Client: A lone tryptophan sits in the helical site on my target, PTS lactose/cellobiose transporter subunit IIA.

The target is: MNKTVESSITQLIGYAGAARSNYIKAIDAVSDGEEFDKLIAEGDNWYDLAHQAHFRLLKENPEGNLNSFLLMVHAEDQLTSAETFRIIAEKIRTIVIN

My starting nanobody is: QVQLVETGGGLVQAGGSLRLSCAASGRSISDYTLAWFRQAPGTEREFVALISSTGLTAYADSVKGRFVISRDNDKNMAYLQMNSLKSEDTAIYYCGAQDVYKRGKFTSEEGYDYWGQGTQVTVSS

The predicted pose of the binder on its target:
């Protein structure tokens, strides 16, 4: 695995984690609509960076060897985790507001 | 409506260190992502480092492991600690601020609406 692929995987995992962290903090702040919106927006910025790193990784390693495949699956799981927490945060806001 | 002023630039030998400061006024930086960009002659401004309103950071590959960005919301300041400086780090360094409600532009110059005047960093061999 070359260093560019490793860097892209590391960035993907880190940026997806940052997005998820913001979405979780948004849930904690659900009663403060301004703070909630702020945390979702920042999470989306981190998510966009994770998506860019993911796209770069797919271009740099289109075939994927076994070792990079397992790391890629883990990194993609981090993206899915972040997306899930965003959905949950918005659902909780709807429940609390209503 | 936030104003930014960079300080701490100067001449330093390769391998040396320098700390840049970005002083903000007009608004609290608690509602902003802060970033450092740099521009060498004949180039576009390139992303160096950012620190989000929640304290999370990102770095350009060329500076990762050598530069550390930080913020102090109480003092309305951001900092860029630059270690192991190289001649290719020579540039004008700009502090930028992005409103936390702005989406999808963390590492792009167009994502930042407020800029300082820049501070020159020159790394000699």
């Amino acid at each position: 695995m070359n260093k560019t692929v490793e860097s892209s995987i590391t960035q993907l995992i880190g940026y997806a984690g940052a997005a998820r962290s913001n979405y979780i903090k948004a849930i904690d702040a659900v009663s403060d609509g301004e703070e909630f919106d702020k945390l979702i927006a920042e999470g989306d910025n981190w998510y966009d960076l994770a998506h860019q790193a993911h796209f770069r990784l797919l271009k740099e390693n289109p075939e994927g060897n076994l070792n990079s495949f397992l790391l890629m699956v883990h990194a993609e799981d981090q993206l899915t985790s972040a997306e899930t927490f965003r959905i949950i945060a918005e659902k909780i806001r709807t429940i609390v507001i209503n | 409506q936030v104003q930014l002023v960079e300080t701490g630039g100067g001449l330093v030998q390769a391998g040396g260190s320098l700390r840049l400061s970005c002083a903000a006024s007009g608004r609290s930086i608690s509602d902003y992502t802060l970033a450092w960009f740099r521009q060498a002659p004949g180039t576009e401004r390139e992303f160096v480092a950012l620190i989000s309103s929640t304290g999370l950071t990102a770095y350009a590959d060329s500076v990762k492991g050598r530069f550390v960005i930080s913020r102090d919301n109480d003092k309305n300041m951001a900092y860029l600690q630059m270690n192991s400086l190289k001649s290719e780090d020579t540039a004008i360094y700009y502090c930028g601020a992005q409103d936390v409600y702005k989406r999808g532009k963390f590492t792009s110059e167009e994502g930042y609406d407020y800029w300082g005047q820049g501070t020159q960093v020159t790394v000699s061999s």

How do they meet?

Consultant: The structures and the changes in binding are all predictions, not measurements. With each chain numbered sequentially, that tryptophan is target Trp46, surrounded by the nanobody's CDR2 and CDR3 loops. CDR2 also hydrogen-bonds to target Glu42, CDR3 does so to target Asn45, and CDR1 reaches target Lys38.

Client: What happens with S53R and F106P in the nanobody?

Consultant: That mutant is a far poorer predicted binder. Binder Ser53 in CDR2 hydrogen-bonds to target Glu42, while Phe106 in CDR3 lies against target Asn45, Trp46 and Leu49. The mutant has no reliable placement. Proline may distort the loop, or arginine may be too long.

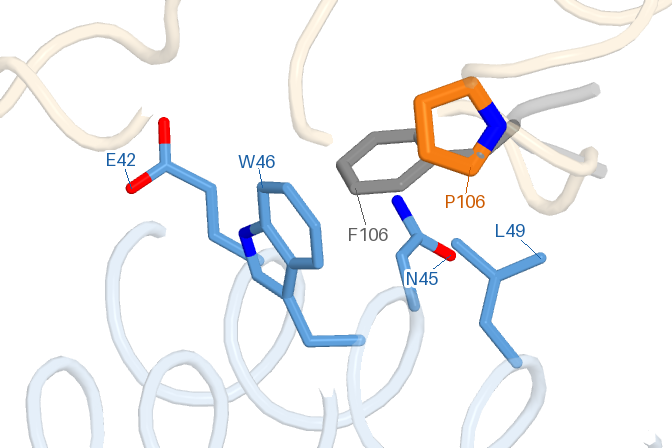
F106P beside target Glu42, Asn45, Trp46 and Leu49, with the old side chain gray, the new one orange and target residues blue. Dashes in these pictures mark polar contacts in a single prediction; a bond that most other predictions lack is treated as absent in the text.

Client: And S30Y with G104H?

Consultant: A large predicted loss. Binder Ser30 in CDR1 only grazes target Lys38, while Gly104 in CDR3 makes a backbone hydrogen bond to target Asn45. Two rings might crowd these spots, but no dependable structure emerges to show it.

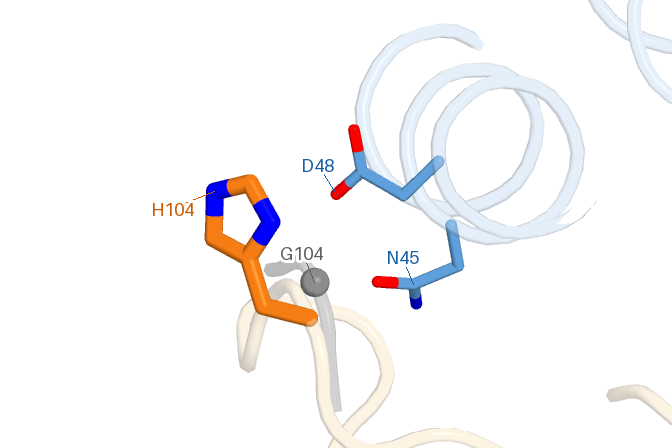
G104H beside target Asn45 and Asp48.

Client: What about S53T with K105Y?

Consultant: This mutant is predicted to bind more tightly and becomes the best design so far. Binder Thr53 retains a hydroxyl and the hydrogen bonding to target Glu42. In CDR3, Lys105 brushes target Asn45, and its tyrosine replacement finds no lasting partner. These contacts don't explain the gain.

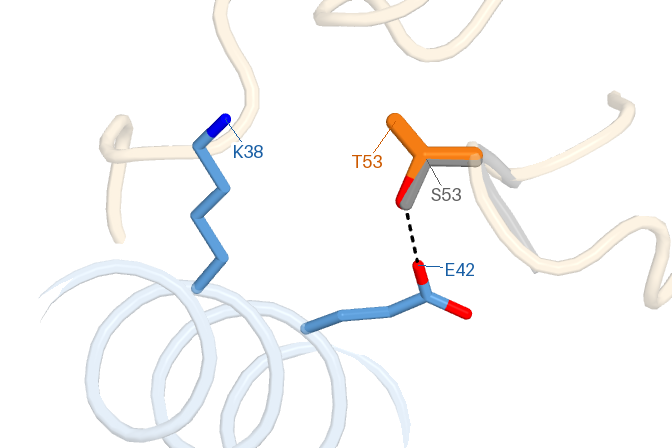
S53T beside target Lys38 and Glu42.

Client: Building on that, V100T with F106Y?

Consultant: Together they are predicted to destabilize the complex severely. Binder Val100 in CDR3 rests on target Lys38, and Phe106 on the patch around target Trp46. Each change introduces a hydroxyl, which may be costly to bury, though the mutant's placement is uncertain.

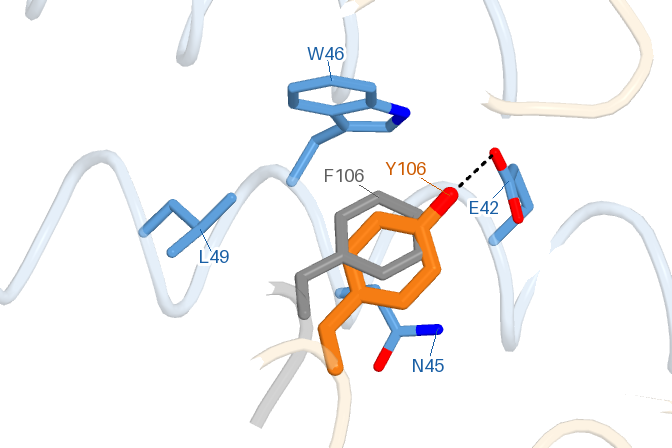
F106Y beside target Glu42, Asn45, Trp46 and Leu49.

Client: How do T53I and L56P fare, both in CDR2?

Consultant: They are predicted to be very harmful. Binder Ile53 leans on target Lys38 and gives up the hydrogen bonds to Glu42, while Pro56 keeps leucine's contacts with target Ala18 and Trp46. Binder Thr54 gains a hydrogen bond to target Asn22, but Asp31 loses its salt bridge to target Lys38. The lost polar contacts are a plausible cause.

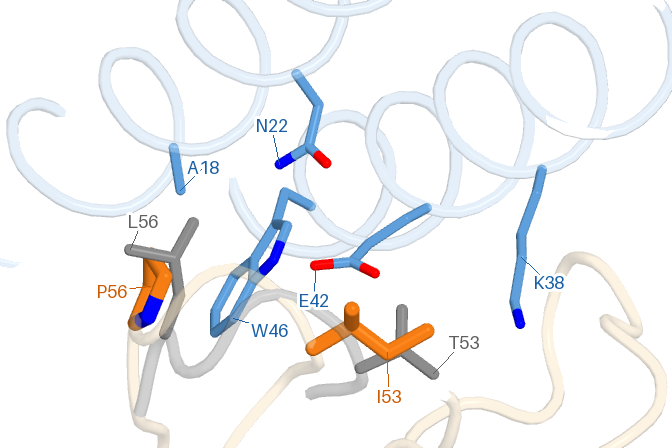
L56P and T53I among target Ala18, Asn22, Lys38, Glu42 and Trp46.

Client: L56F with F106E?

Consultant: Binding is predicted to be much weaker. Binder Leu56 and Phe106 both touch target Trp46, and no trustworthy arrangement shows where their replacements go. Glutamate probably suits that greasy surface poorly, especially on an already acidic helix.

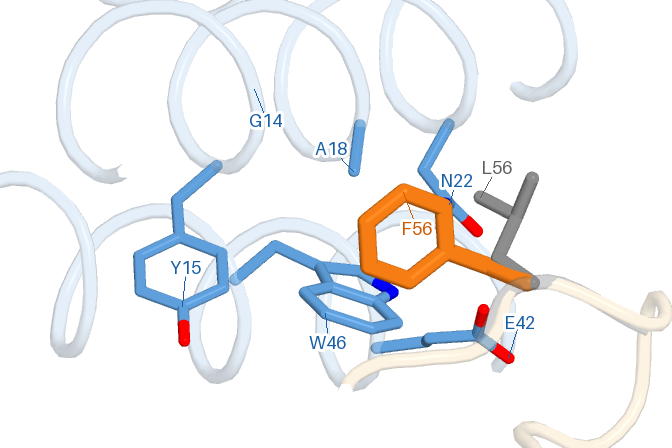
L56F laid onto the earlier design's pose, near target Tyr15, Ala18, Asn22 and Trp46.

Client: Suppose L56F comes with A58L instead?

Consultant: That is a large predicted loss. Binder Phe56 keeps target Ala18 and Trp46 and adds Ser21, but nearby in CDR2, Leu58 trades alanine's contact with target Trp46 for Tyr15. Binder Thr54 and Val100 gain contacts, while Thr107 leaves target Leu49. The added bulk may shift the loops, so new contacts need not mean a better fit.

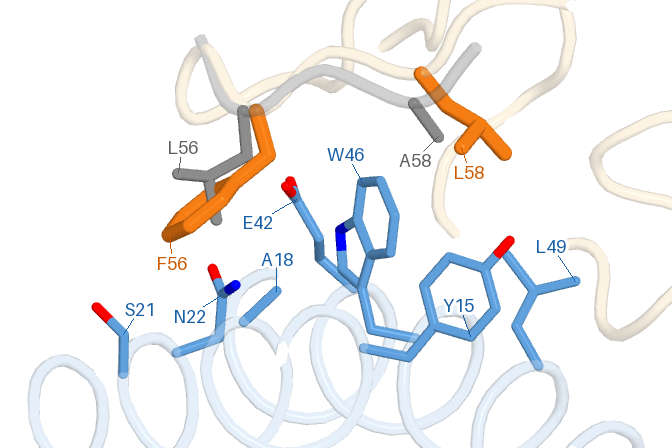
L56F and A58L among target Tyr15, Ala18, Ser21 and Trp46.

Client: And A58L with T53S?

Consultant: It is a poorer predicted binder than the best design so far. Binder Ser53 bonds to target Glu42 as threonine does, and Leu58 reaches target Tyr15 as well as Trp46. CDR3 picks up contacts, but binder Ser52 comes away from Trp46. Leucine may crowd the tryptophan, though undoing the threonine could also matter.

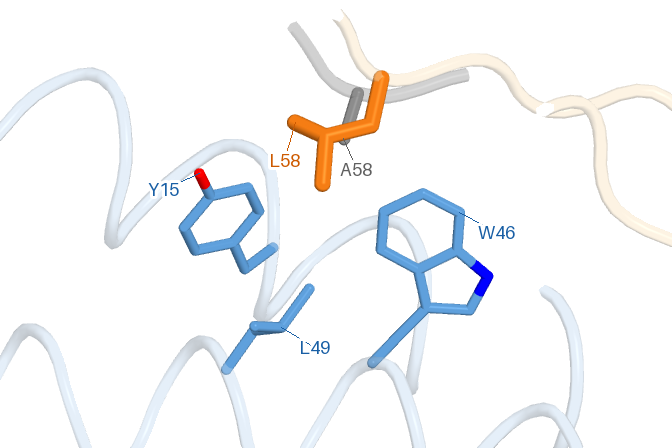
A58L beside target Tyr15, Trp46 and Leu49.

Client: What do R103F and F106I do?

Consultant: They are predicted to destabilize the complex greatly, leaving no credible pose. Binder Arg103 in CDR3 touches target Ala41 and forms a salt bridge with Asp44, although it lies near the target's like-charged Arg86. Phenylalanine cannot make that bridge, and branched Ile106 may fit poorly against target Trp46.

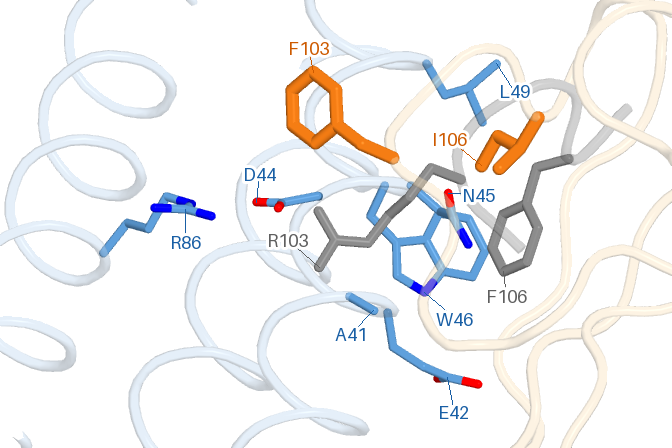
F106I and R103F among target Asp44, Asn45, Trp46, Leu49 and Arg86.

Client: How about V100D with G104T?

Consultant: The mutant is predicted to bind more weakly. It docks differently, without binder Val100's packing on target Lys38 or Gly104's bond to target Asn45, and neither replacement holds a contact. Aspartate may be repelled by the target's nearby acidic residues.

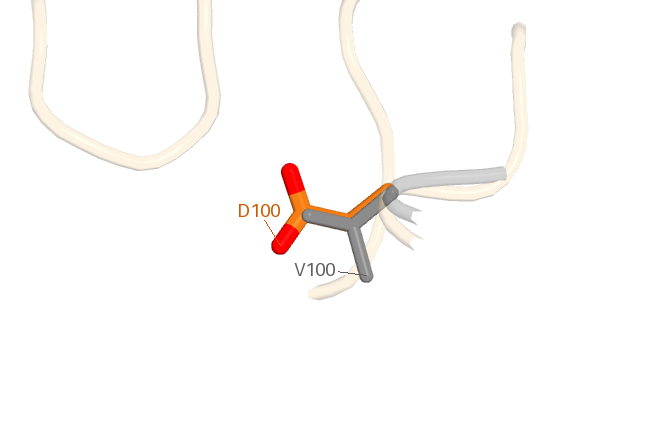
V100D, with the old binder laid onto the new pose and no target residue close enough to draw.

Client: D31Y with G104S?

Consultant: A heavy predicted loss. The nanobody sits in another pose, where neither new residue steadily engages the target. Binder Asp31 in CDR1 pairs with target Lys38, so removing its charge may matter, but Gly104's bond to target Asn45 disappears too.

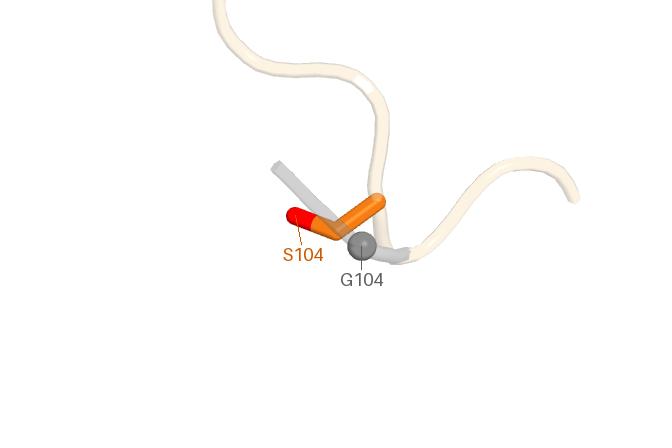
G104S, with the old binder laid onto the new pose and no target residue within drawing range.

Client: And Q98L with G104T, both in CDR3?

Consultant: This is a better predicted binder, and now the best design so far. Binder Leu98 loses glutamine's faint contact with target Asn45, and Thr104 merely skims that residue where glycine bonds to it. Elsewhere, binder Ser30 gains a backbone hydrogen bond to target Lys38, Thr53 settles against that lysine, and Val100 moves from it to target Ala41. The gain may come from reseating the loops, and Gly104 is evidently replaceable.

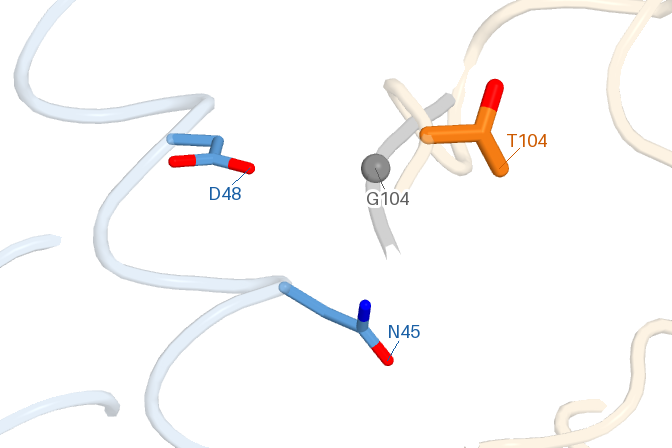
G104T beside target Asn45 and Asp48.

Client: From there, S52Y with Y105F?

Consultant: The pair is predicted to be very harmful. Binder Ser52 in CDR2 hydrogen-bonds to target Glu42 and nestles against Trp46, while Tyr105 by now lies on target Asp48, Leu49 and Gln52. The mutant cannot be placed with confidence, but I suspect tyrosine is too large for serine's niche.

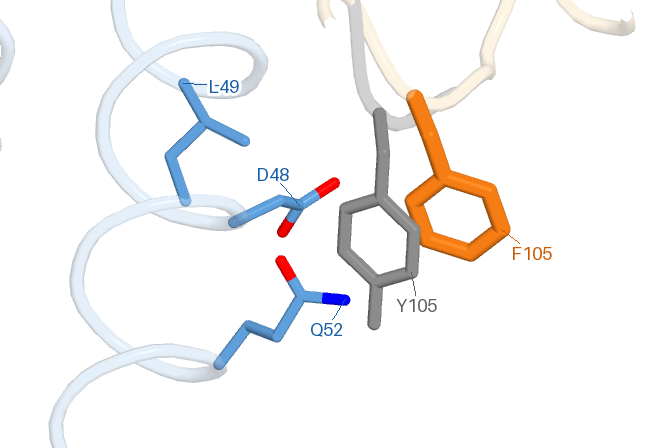
Y105F laid onto the earlier design's pose, near target Asp48, Leu49 and Gln52.

Client: What of V100H with Y105S?

Consultant: It is predicted to bind far more weakly. Binder Val100 sits on target Ala41 and Glu42, and Tyr105 covers the area around target Leu49. In the mutant's altered pose, neither position keeps a stable contact. Histidine may be too bulky, or serine too small.

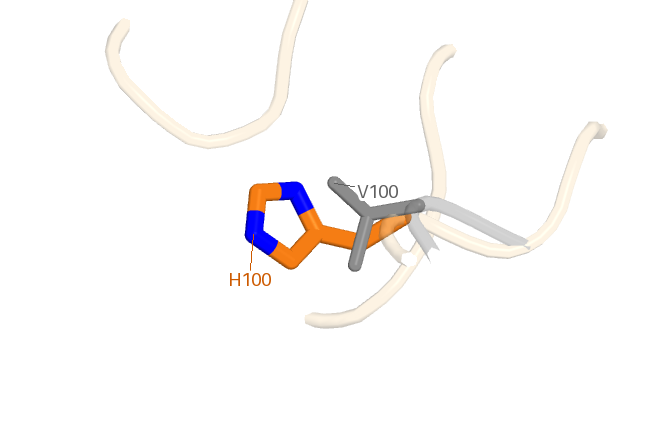
V100H, with the old binder laid onto the new pose and no target residue near enough to show.

Client: S30L with Y101D?

Consultant: A much poorer predicted binder, with no convincing pose. Binder Ser30 bonds through backbone to target Lys38, and Tyr101 in CDR3 spreads over target Asp37, Lys38 and Ala41. Aspartate would remove that broad surface and put a negative charge near Asp37, which could explain the loss.

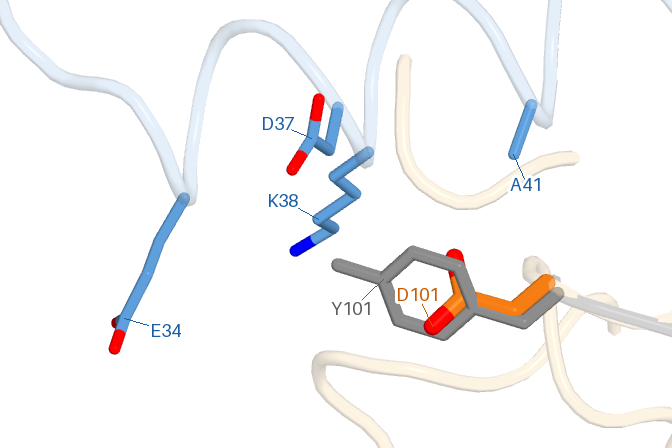
Y101D laid onto the earlier design's pose, near target Glu34, Asp37, Lys38 and Ala41.

Client: How does A58K do with F106Y?

Consultant: They are predicted to destabilize the complex sharply. Binder Ala58 and Phe106 both border target Trp46, and their replacements' contacts are uncertain. A long charged chain and an added hydroxyl may both be awkward beside that ring. Tyr106 appears in two large predicted losses, but never alone.

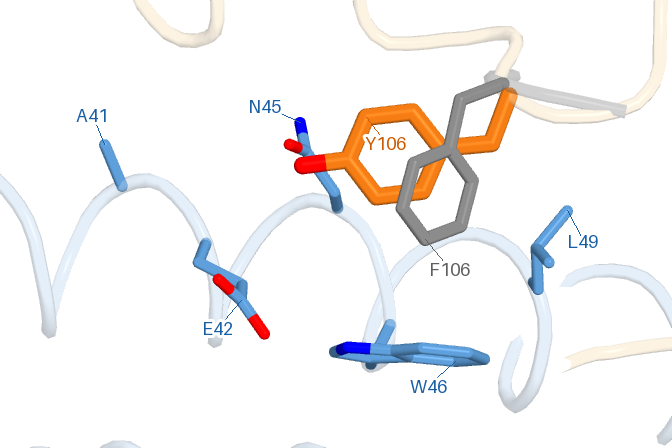
F106Y laid onto the earlier design's pose, near target Asn45, Trp46 and Leu49.

Client: And D31E with Y101L?

Consultant: The predicted loss is large. Binder Glu31 keeps aspartate's charge but loses the salt bridge, hardly reaching target Lys38. Leu101 only brushes target Asp37, Lys38 and Ala41, where tyrosine packs, and binder Val100 slips from Ala41 back to Lys38. Side-chain length and shape seem to matter even when the chemistry is similar.

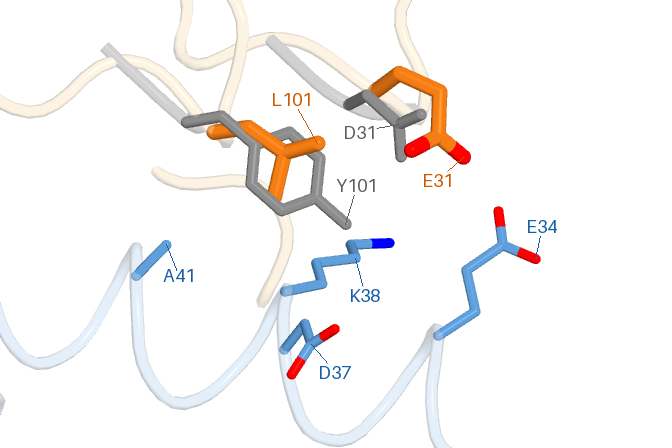
Y101L and D31E among target Glu34, Asp37, Lys38 and Ala41.

Client: What about T57V with F106M?

Consultant: That is a predicted gain, and both changes are kept. Binder Met106 covers target Asn45, Trp46 and Leu49 as phenylalanine does, and Val57 in CDR2, like threonine, just grazes Trp46. Binder Val100 and Arg103 lose packing on target Ala41 and Asp48, respectively. Flexible, nonpolar methionine may mold to the patch, but the contacts don't account for the gain or show which change supplies it.

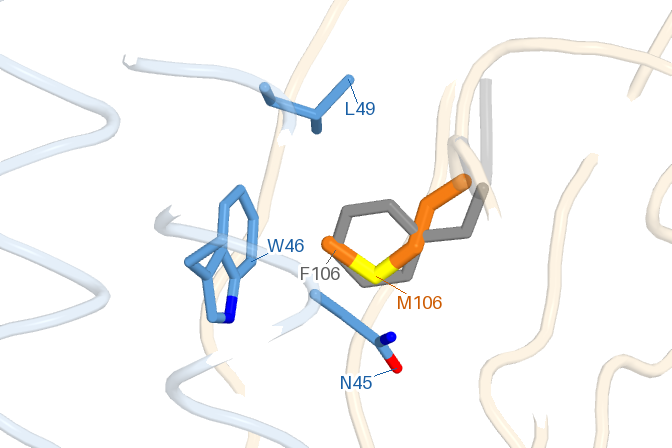
F106M beside target Asn45, Trp46 and Leu49.

Client: Which design is best overall?

Consultant: That one, carrying S53T, T57V, Q98L, G104T, K105Y and F106M. It is a far better predicted binder than the start, with a confidently modelled interface.

Its sequence is: QVQLVETGGGLVQAGGSLRLSCAASGRSISDYTLAWFRQAPGTEREFVALISTTGLVAYADSVKGRFVISRDNDKNMAYLQMNSLKSEDTAIYYCGALDVYKRTYMTSEEGYDYWGQGTQVTVSS

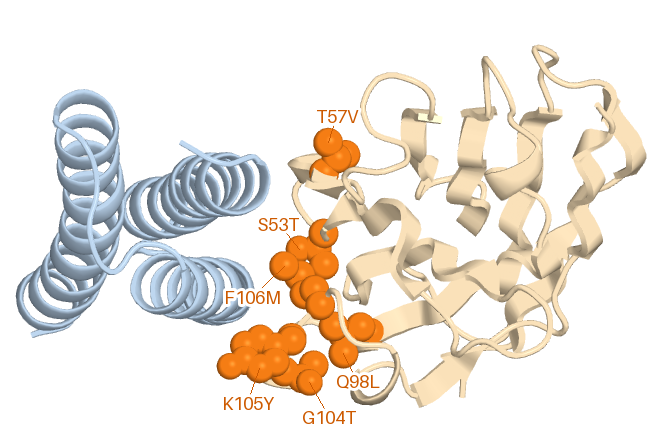
The whole final complex, with the target pale blue, the binder pale orange and side chains that differ from the start as orange spheres.

Client: So what does this target want from a binder?

Consultant: The changes come in pairs, so single-position preferences are inferences. Around target Trp46, the predictions favor close nonpolar packing from binder Leu50, Leu56, a small Ala58, and methionine or phenylalanine at 106. For target Glu42, they favor small hydroxyl side chains at binder positions 52 to 54.

They also favor binder Asp31 pairing with target Lys38, a broad Tyr101 over target Lys38 and Ala41, and a compact Val100 against target Glu42. In the final model, binder Arg103 bridges to target Asp44 and Asp48, Lys102 makes a backbone bond to target Asn45, and Tyr105 and Thr107 cover target Leu49.

The predictions argue against bulk at binder positions 52 and 58, losing the hydroxyl at 53, polar replacements at 100 and 106, proline or isoleucine at 106, shrinking Tyr101, and disturbing the salt bridges of Asp31 and Arg103.